# An antibody Fv against an actinomycete integrase

The starting design is an antibody Fv that sits across two patches of an integrase from Actinomycetes, possibly a single domain of that protein. All structures and outcomes here are a model's predictions, not measurements.

Target: MREDAMTGRPQGMSREDLLTLPVAVDLETGNRALGLGRSKGYALAKRGQYPCKVLRLGNAYRVVTADLLELLGLAA

Starting design: VH: QITLKESGPTLVKPTQTLTLTCTFSGFSVDEPGKNPSWIRQPPGKALEWLALITGRDFKQNNPSLKSRLTVTKDTSKNQVVLTMTNMDPVDTATYYCARSENPWYFDYWGQGTLVTVSS VL: DIQMTQSPSSLSTSVGDRVTITCRASQGISSNLAWYQQKPGKAPKLLIYEASKLQSGVASRFSGSGSGTDFTFTISSLQPEDVATYFCQQQNDFPLTFGQGTKLEIK

Computed backbone of the complex, before any changes:
């Protein structure tokens, strides 16, 4: 598992990467798309303050891709 | 009809802060999928992308200028504001606001405003 | 940052001629490239996006092709109103970056 302090921050996602995402993605993918570190992204999701829609399914968070894309300005 | 118009000072002294306003007509700056942007062009040089803000207030700034740039949105006036601190003569350029429904290219542009930075 | 290099920097040709301008990206950008026309004192006008898609309301004599790092913009038959500077722009990643421009003139 990569951490920002040990492996550097993940690069953002390119246009092509974002347009090929499945309908729901894990938190790590959402964080990468938004330029959030792993710890900050998890904390925001846990507090219900993630910038786009997140579903909590048991112990996992799932980022709703349609809302992520709308936030990033890709909803046409 | 979609229109974009830049307004603000045309002459700024070095070290001062530039504030430019773009007024949009024909769509709301809060609409999902609308991405107001700022782009500048120094005289005789290439265009340089500065910043964008999405309809949901997600922001991206050019990292080469990010400590100097602030982009804000005023929905009640349908405006987007660029603030750029510590202006220098190299920042002399025509400043454009622009828009797209895809944040990676720009289908509508304002007419631009030339900002000259000199003593 | 992805650097965009255009060739040629200027071009002078005759009405009716085929015009070709190239753009090279410093790394692969798939088909994520736009072309703009800019006349003196005016804002840029989008002509082509996603390498080859013609923007609505743009004349069909304008076209684009390419993928990866090498891209071509073509005017099939130059018209007097096409005198302008043409820019490519990569749409792949932030920061968005532009080519230095190609100034097109008529002999």
């Amino acid at each position: 598992m990569r951490e920002d302090a040990m492996t550097g921050r993940p690069q953002g996602m390119s246009r092509e990467d974002l347009l090929t995402l499945p309908v729901a993605v894990d938190l790590e993918t959402g964080n990468r798309a938004l330029g959030l570190g792993r710890s900050k992204g998890y904390a925001l999701a846990k507090r219900g303050q993630y910038p786009c829609k997140v579903l909590r399914l048991g112990n996992a968070y799932r980022v709703v891709t349609a809302d992520l894309l709308e936030l990033l300005g890709l909803a046409a | 009809q979609i229109t974009l118009k830049e307004s603000g000072p045309t002459l700024v002294k070095p070290t001062q802060t530039l504030t430019l306003t773009c007024t949009f007509s024909g769509f709301s700056v809060d609409e999902p999928g609308k991405n107001p942007s700022w782009i500048r062009q120094p005289p005789g040089k290439a265009l340089e992308w500065l910043a964008l803000i999405t309809g949901r207030d997600f922001k991206q700034n050019n990292p080469s200028l990010k400590s100097r740039l602030t982009v804000t949105k005023d929905t009640s006036k349908n405006q987007v504001v660029l603030t750029m601190t510590n202006m220098d003569p190299v920042d002399t350029a025509t400043y454009y606001c622009a828009r797209s429904e895809n944040p990676w290219y720009f289908d509508y542009w304002g007419q631009g405003t030339l900002v000259t930075v000199s003593s | 940052d992805i650097q965009m290099t255009q060739s040629p920097s200027s071009l002078s040709t005759s009405v009716g001629d085929r015009v070709t301008i190239t753009c090279r990206a410093s790394q692969g950008i798939s088909s994520n490239l736009a072309w703009y026309q800019q006349k003196p004192g005016k804002a840029p006008k989008l002509l082509i996006y996603e390498a080859s898609k013609l923007q609505s309301g743009v004349a069909s004599r304008f076209s684009g092709s390419g993928s990866g790092t090498d891209f071509t913009f073509t005017i099939s038959s130059l018209q007097p109103e096409d005198v302008a500077t043409y820019f490519c722009q990569q749409q792949n990643d932030f920061p968005l970056t532009f080519g230095q421009g190609t100034k097109l003139e008529i002999k």

Binder residues carry H: (heavy) or L: (light) and are numbered sequentially along each chain; target residues have no prefix. The light chain gathers around Arg15 and Glu16, with L:Glu50 forming a salt bridge to Arg15. The heavy chain covers the helix bearing Asp67, Glu70, Leu71 and Leu72, and the tail beginning at Gly73. H:Trp104 spans both patches.

## Around Arg15

What does L:N32Y do in CDR-L1? It ranks far worse than the start. L:Asn32 hydrogen-bonds to Arg15, and with tyrosine there the model cannot place the antibody reliably, so no new contacts explain the drop.

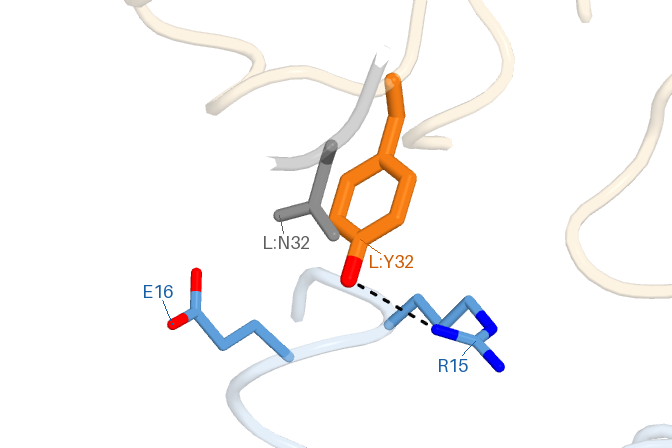
L:N32Y beside Arg15 and Glu16, with the old side chain gray, the new one orange and target residues blue. Each close-up shows one of several predicted models, with close polar atoms joined by dashes; the description keeps to bonds found in a majority of the models.

And the pair L:N32Y/Q91D? This variant is far more likely to bind, by the model, and becomes the parent, the best design so far and the base for further mutations. The pose shifts, L:Tyr32 lies against Arg15 and Glu16, and L:Asp91 forms a salt bridge with Arg15, which glutamine only grazed. Since L:Q91D alone separates these two rounds, it makes the difference when tyrosine is present, plausibly by anchoring the arginine's positive charge.

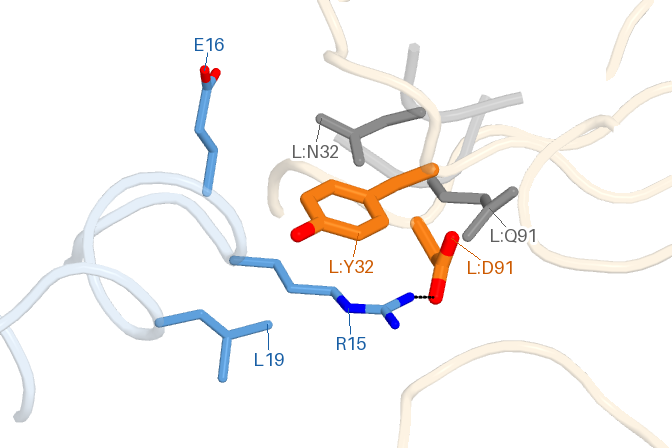
L:N32Y/Q91D with target residues Arg15, Glu16 and Leu19.

## The helices and the tail

How does H:R56Y fare in CDR-H2? It underperforms in silico. Tyrosine rests on Glu70 and Leu71 but cannot make arginine's salt bridges to Asp67 and Glu70, and H:Pro32 loses touch with Glu70. Either the lost charge or the ring's bulk could be responsible; this round cannot separate them.

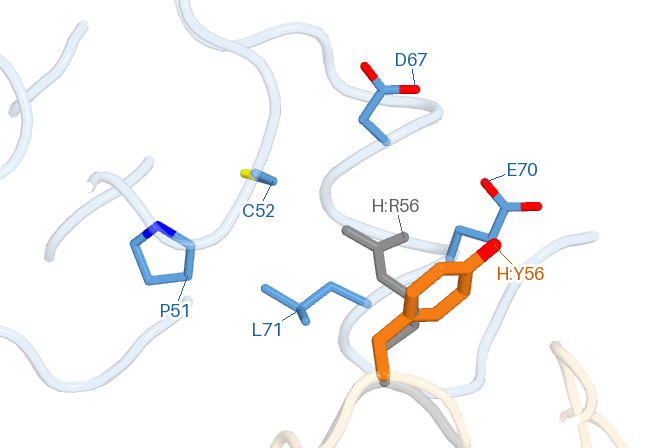
H:R56Y near target residues Asp67, Glu70 and Leu71.

What follows from H:N102F in CDR-H3? The calculation strongly disfavors it. H:Asn102 lies against Leu74 and Ala75, whereas the variant has no dependable pose. Perhaps a rigid ring does not fit so close to the tail.

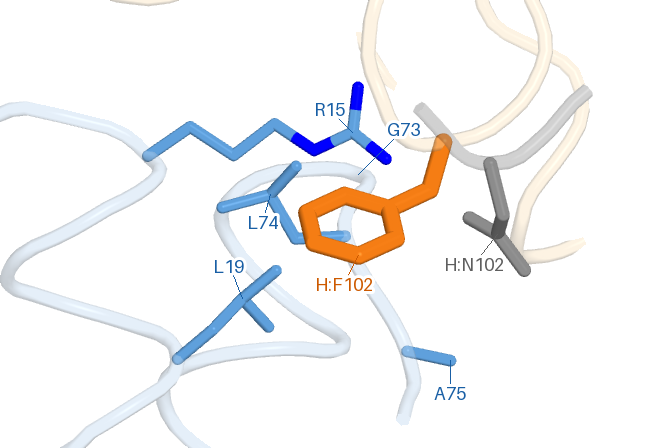
H:N102F laid onto the parent's pose, near Gly73, Leu74 and Ala75 of the target.

Back on the light chain, what about L:Y32W/N92S? The modelled interface deteriorates. Tryptophan contacts Arg15 and Leu19 and hydrogen-bonds to Glu16. Serine keeps the backbone bond to Arg15 but drops asparagine's bond to the Glu16 backbone. Contacts gained by L:Ser30 and L:Asp93 do not compensate, and neither mutation can be blamed alone.

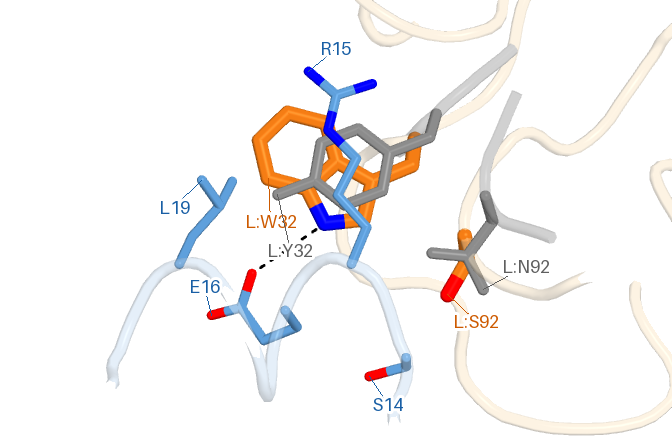
L:Y32W/N92S with target residues Ser14, Arg15, Glu16 and Leu19.

Where does H:N35K/N102S land? It ranks worse than the parent. Lysine preserves the hydrogen bond to the Gly73 backbone, while serine trades packing against Leu74 and Ala75 for bonds to the backbone of Gly73 and Leu74. H:Arg56 gains a bond to the Pro51 backbone, and H:Pro32 leaves Glu70. Extra hydrogen bonds need not pay, since polar groups must shed water to make them.

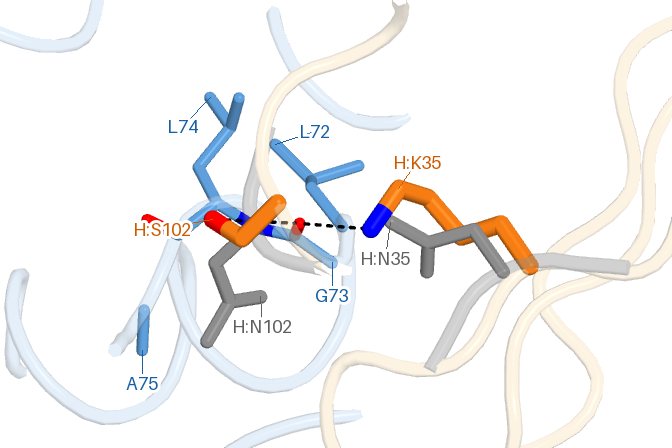
H:N35K/N102S along the target from Leu72 to Ala75.

What happens with H:F58W/P103Q? The modelled interface improves, and both mutations pass into the parent. Tryptophan covers Leu71 and Leu72 as phenylalanine did, though without Leu34. Position H:103 exchanges proline's contact with Arg15 for a backbone hydrogen bond to Gly73, and H:Asn102 gains one to Ala75. Proline has no amide hydrogen, so replacing it may help the loop pair with the tail, but the two mutations' contributions are not separated.

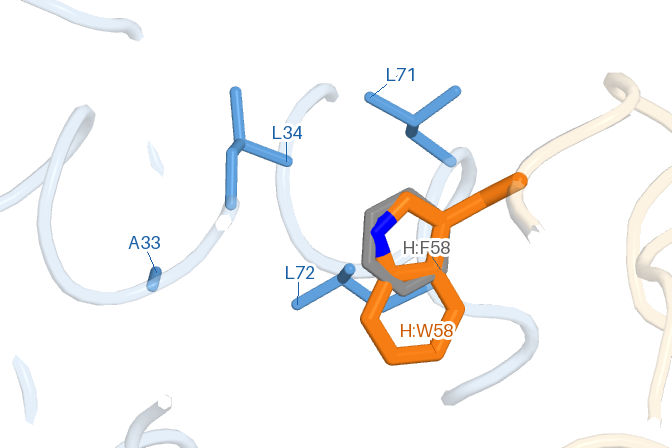
H:F58W among target residues Ala33, Leu34, Leu71 and Leu72.

## The side chains enclosing Arg15

How does L:Y32Q compare? By the model, it is less likely to bind. Glutamine hydrogen-bonds to Arg15 but gives up tyrosine's reach across Glu16 and Leu19, and the L:Glu50 salt bridge disappears. Although H:Trp58 picks up contacts elsewhere, the ring seems to suit this helix surface better once L:Asp91 is present.

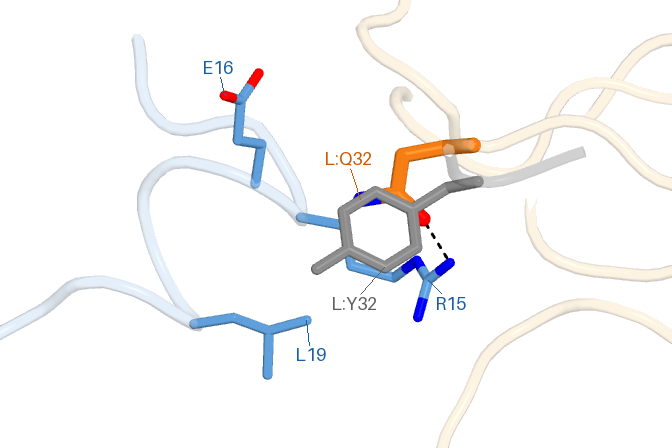
L:Y32Q beside target residues Arg15, Glu16 and Leu19.

What of L:D91W in CDR-L3? It underperforms badly in silico, and no trustworthy pose emerges. Tryptophan removes a negative partner for Arg15 and adds considerable bulk, and both probably count against it.

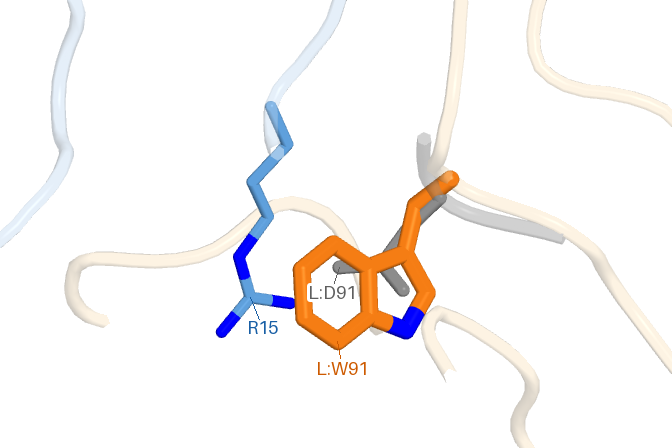
L:D91W superimposed on the parent's pose, beside the target's Arg15.

Suppose the round combines H:W104Q/L:Y32F: what then? The calculation disfavors the pair. Phenylalanine keeps tyrosine's packing partners. Glutamine retains only Arg15, losing tryptophan's contacts with Leu18 and Leu74 and its bond to the Leu72 backbone; the bond from H:Gln103 to Gly73 also goes. That points toward the heavy-chain mutation without proving it.

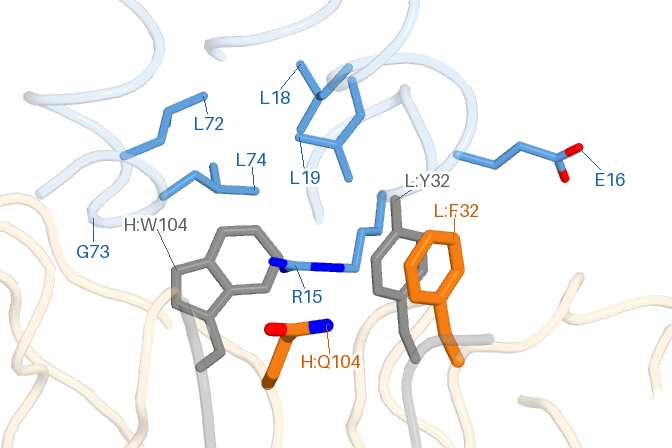
H:W104Q/L:Y32F with target residues including Arg15, Leu18, Leu72 and Leu74.

## Facing Asp67 and Glu70

What does H:R56G change? The ranking stays about level, and the parent keeps arginine. Glycine forfeits both salt bridges and the bond to the Pro51 backbone and scarcely reaches Leu71, while H:Trp58 gains a bond to the Leu34 backbone. Either the bridges are worth little overall, or the new contact offsets them.

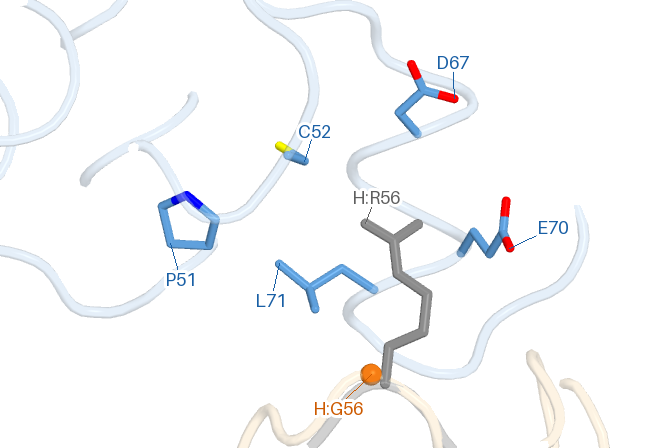
H:R56G near target residues Pro51, Asp67, Glu70 and Leu71.

And H:R56W, at the same position? The modelled interface deteriorates sharply. Tryptophan touches Glu70 and Leu71 without arginine's polar bonds, and L:Glu50 loses its salt bridge to Arg15. Since glycine is tolerated and both rings are not, awkward bulk is a likelier cause than missing charge.

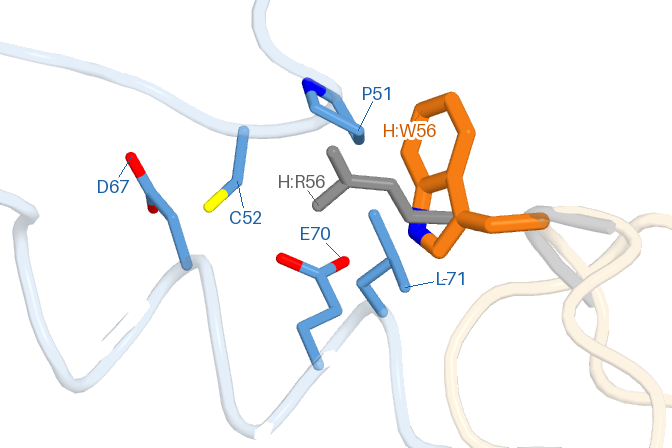
H:R56W near target residues Pro51, Asp67, Glu70 and Leu71.

## From Ser14 across to the tail

What comes of L:D93N? It outperforms the parent in silico and is carried forward. Aspartate and asparagine both merely brush Ser14, so the contacts do not explain the gain. Removing a negative charge at the rim may matter at longer range.

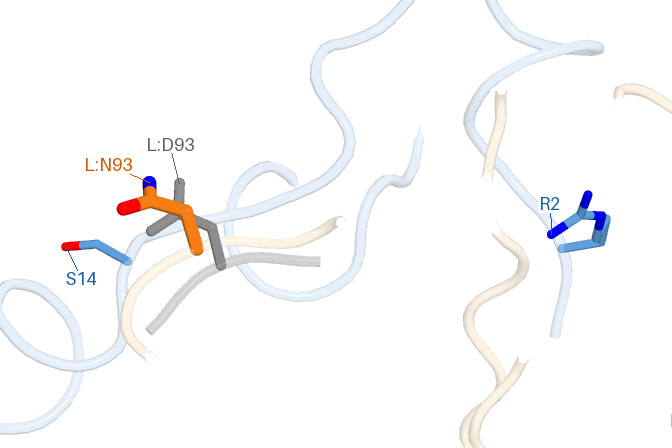
L:D93N with target residues Arg2 and Ser14.

How does the model judge H:W58I/W104D? It ranks far worse, with no reliable placement. In the parent, these tryptophans together cover Leu18, Leu71, Leu72 and Leu74. Shrinking one and putting a charge in place of the other presumably spoils that hydrophobic fit, though each mutation's share is unknown.

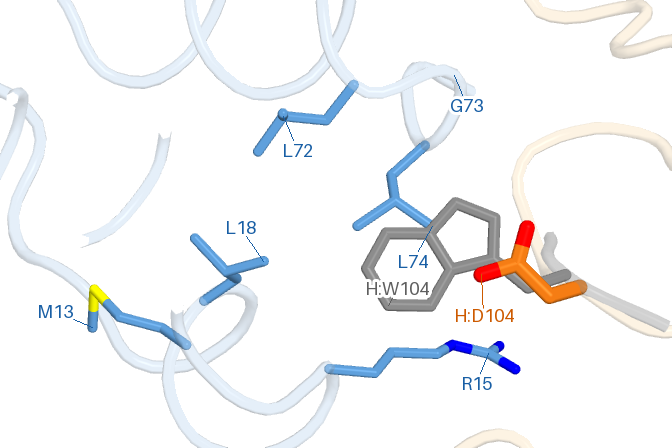
H:W104D laid onto the parent's pose, among target residues Arg15, Leu18, Leu72 and Leu74.

What is the effect of H:Q103G? The calculation favors it, making it the new parent. Glutamine's contacts with Arg15 vanish, but the backbone bond to Gly73 remains, and H:Asn102 gains a hydrogen bond to the Ala76 backbone. Glycine's flexibility may let the loop settle along the tail.

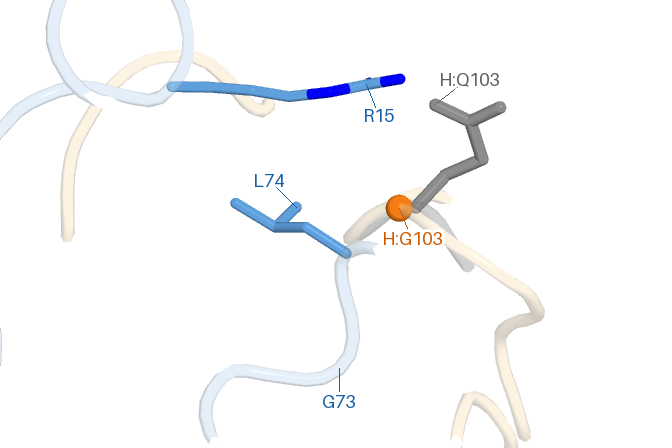
H:Q103G beside target residues Arg15, Gly73 and Leu74.

Where does H:N102T/G103S leave things? It performs about equally in silico, so the parent stands. Threonine lies along Leu74, Ala75 and Ala76 but lacks asparagine's hydrogen bond, serine keeps the Gly73 bond, and H:Pro32 and H:Gly33 gain contacts with the tail. These small side chains appear acceptable together.

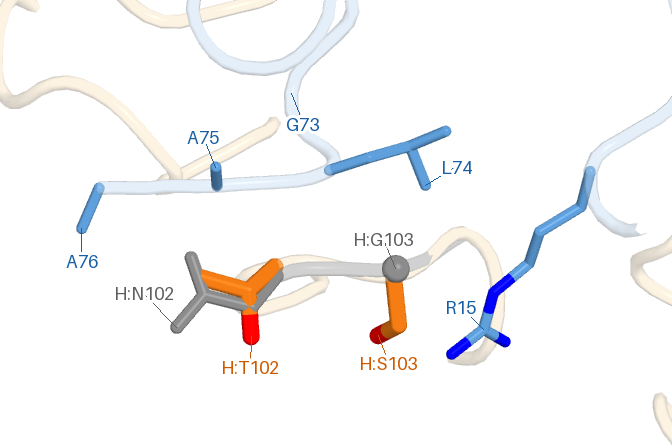
H:N102T/G103S with the target's Arg15 and Gly73 to Ala76.

## The whole interface

The best design carries H:F58W/P103G and L:N32Y/Q91D/D93N. It ranks far better than the start, and its interface is confidently predicted.

Final design: VH: QITLKESGPTLVKPTQTLTLTCTFSGFSVDEPGKNPSWIRQPPGKALEWLALITGRDWKQNNPSLKSRLTVTKDTSKNQVVLTMTNMDPVDTATYYCARSENGWYFDYWGQGTLVTVSS VL: DIQMTQSPSSLSTSVGDRVTITCRASQGISSYLAWYQQKPGKAPKLLIYEASKLQSGVASRFSGSGSGTDFTFTISSLQPEDVATYFCQQDNNFPLTFGQGTKLEIK

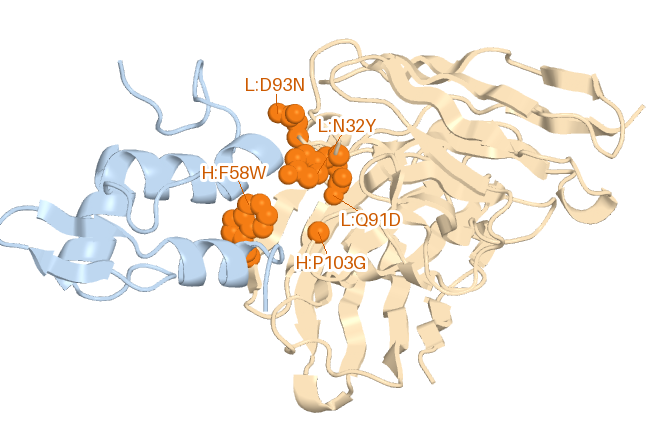
The final complex, with the target pale blue, the binder pale orange and side chains that differ from the start as orange spheres.

So what does this target want? Around Arg15, the predictions favor acidic partners, L:Asp91 alongside L:Glu50, with L:Tyr32 lying across the helix. The tyrosine is favored only in company with that aspartate. At the rim, L:93 does better as asparagine than as aspartate.

Over the target's leucines, the favored designs keep large aromatics at H:58 and H:104. The tail is held largely through its backbone, by H:Asn35, a compact polar residue at H:102 and a small one, such as glycine, at H:103.

The predictions argue against aromatic rings at H:56, H:102 and L:91, and, less directly, against polar replacements for H:Trp104. They also caution against judging by contacts alone: H:56 does about as well with glycine as with a salt-bridging arginine.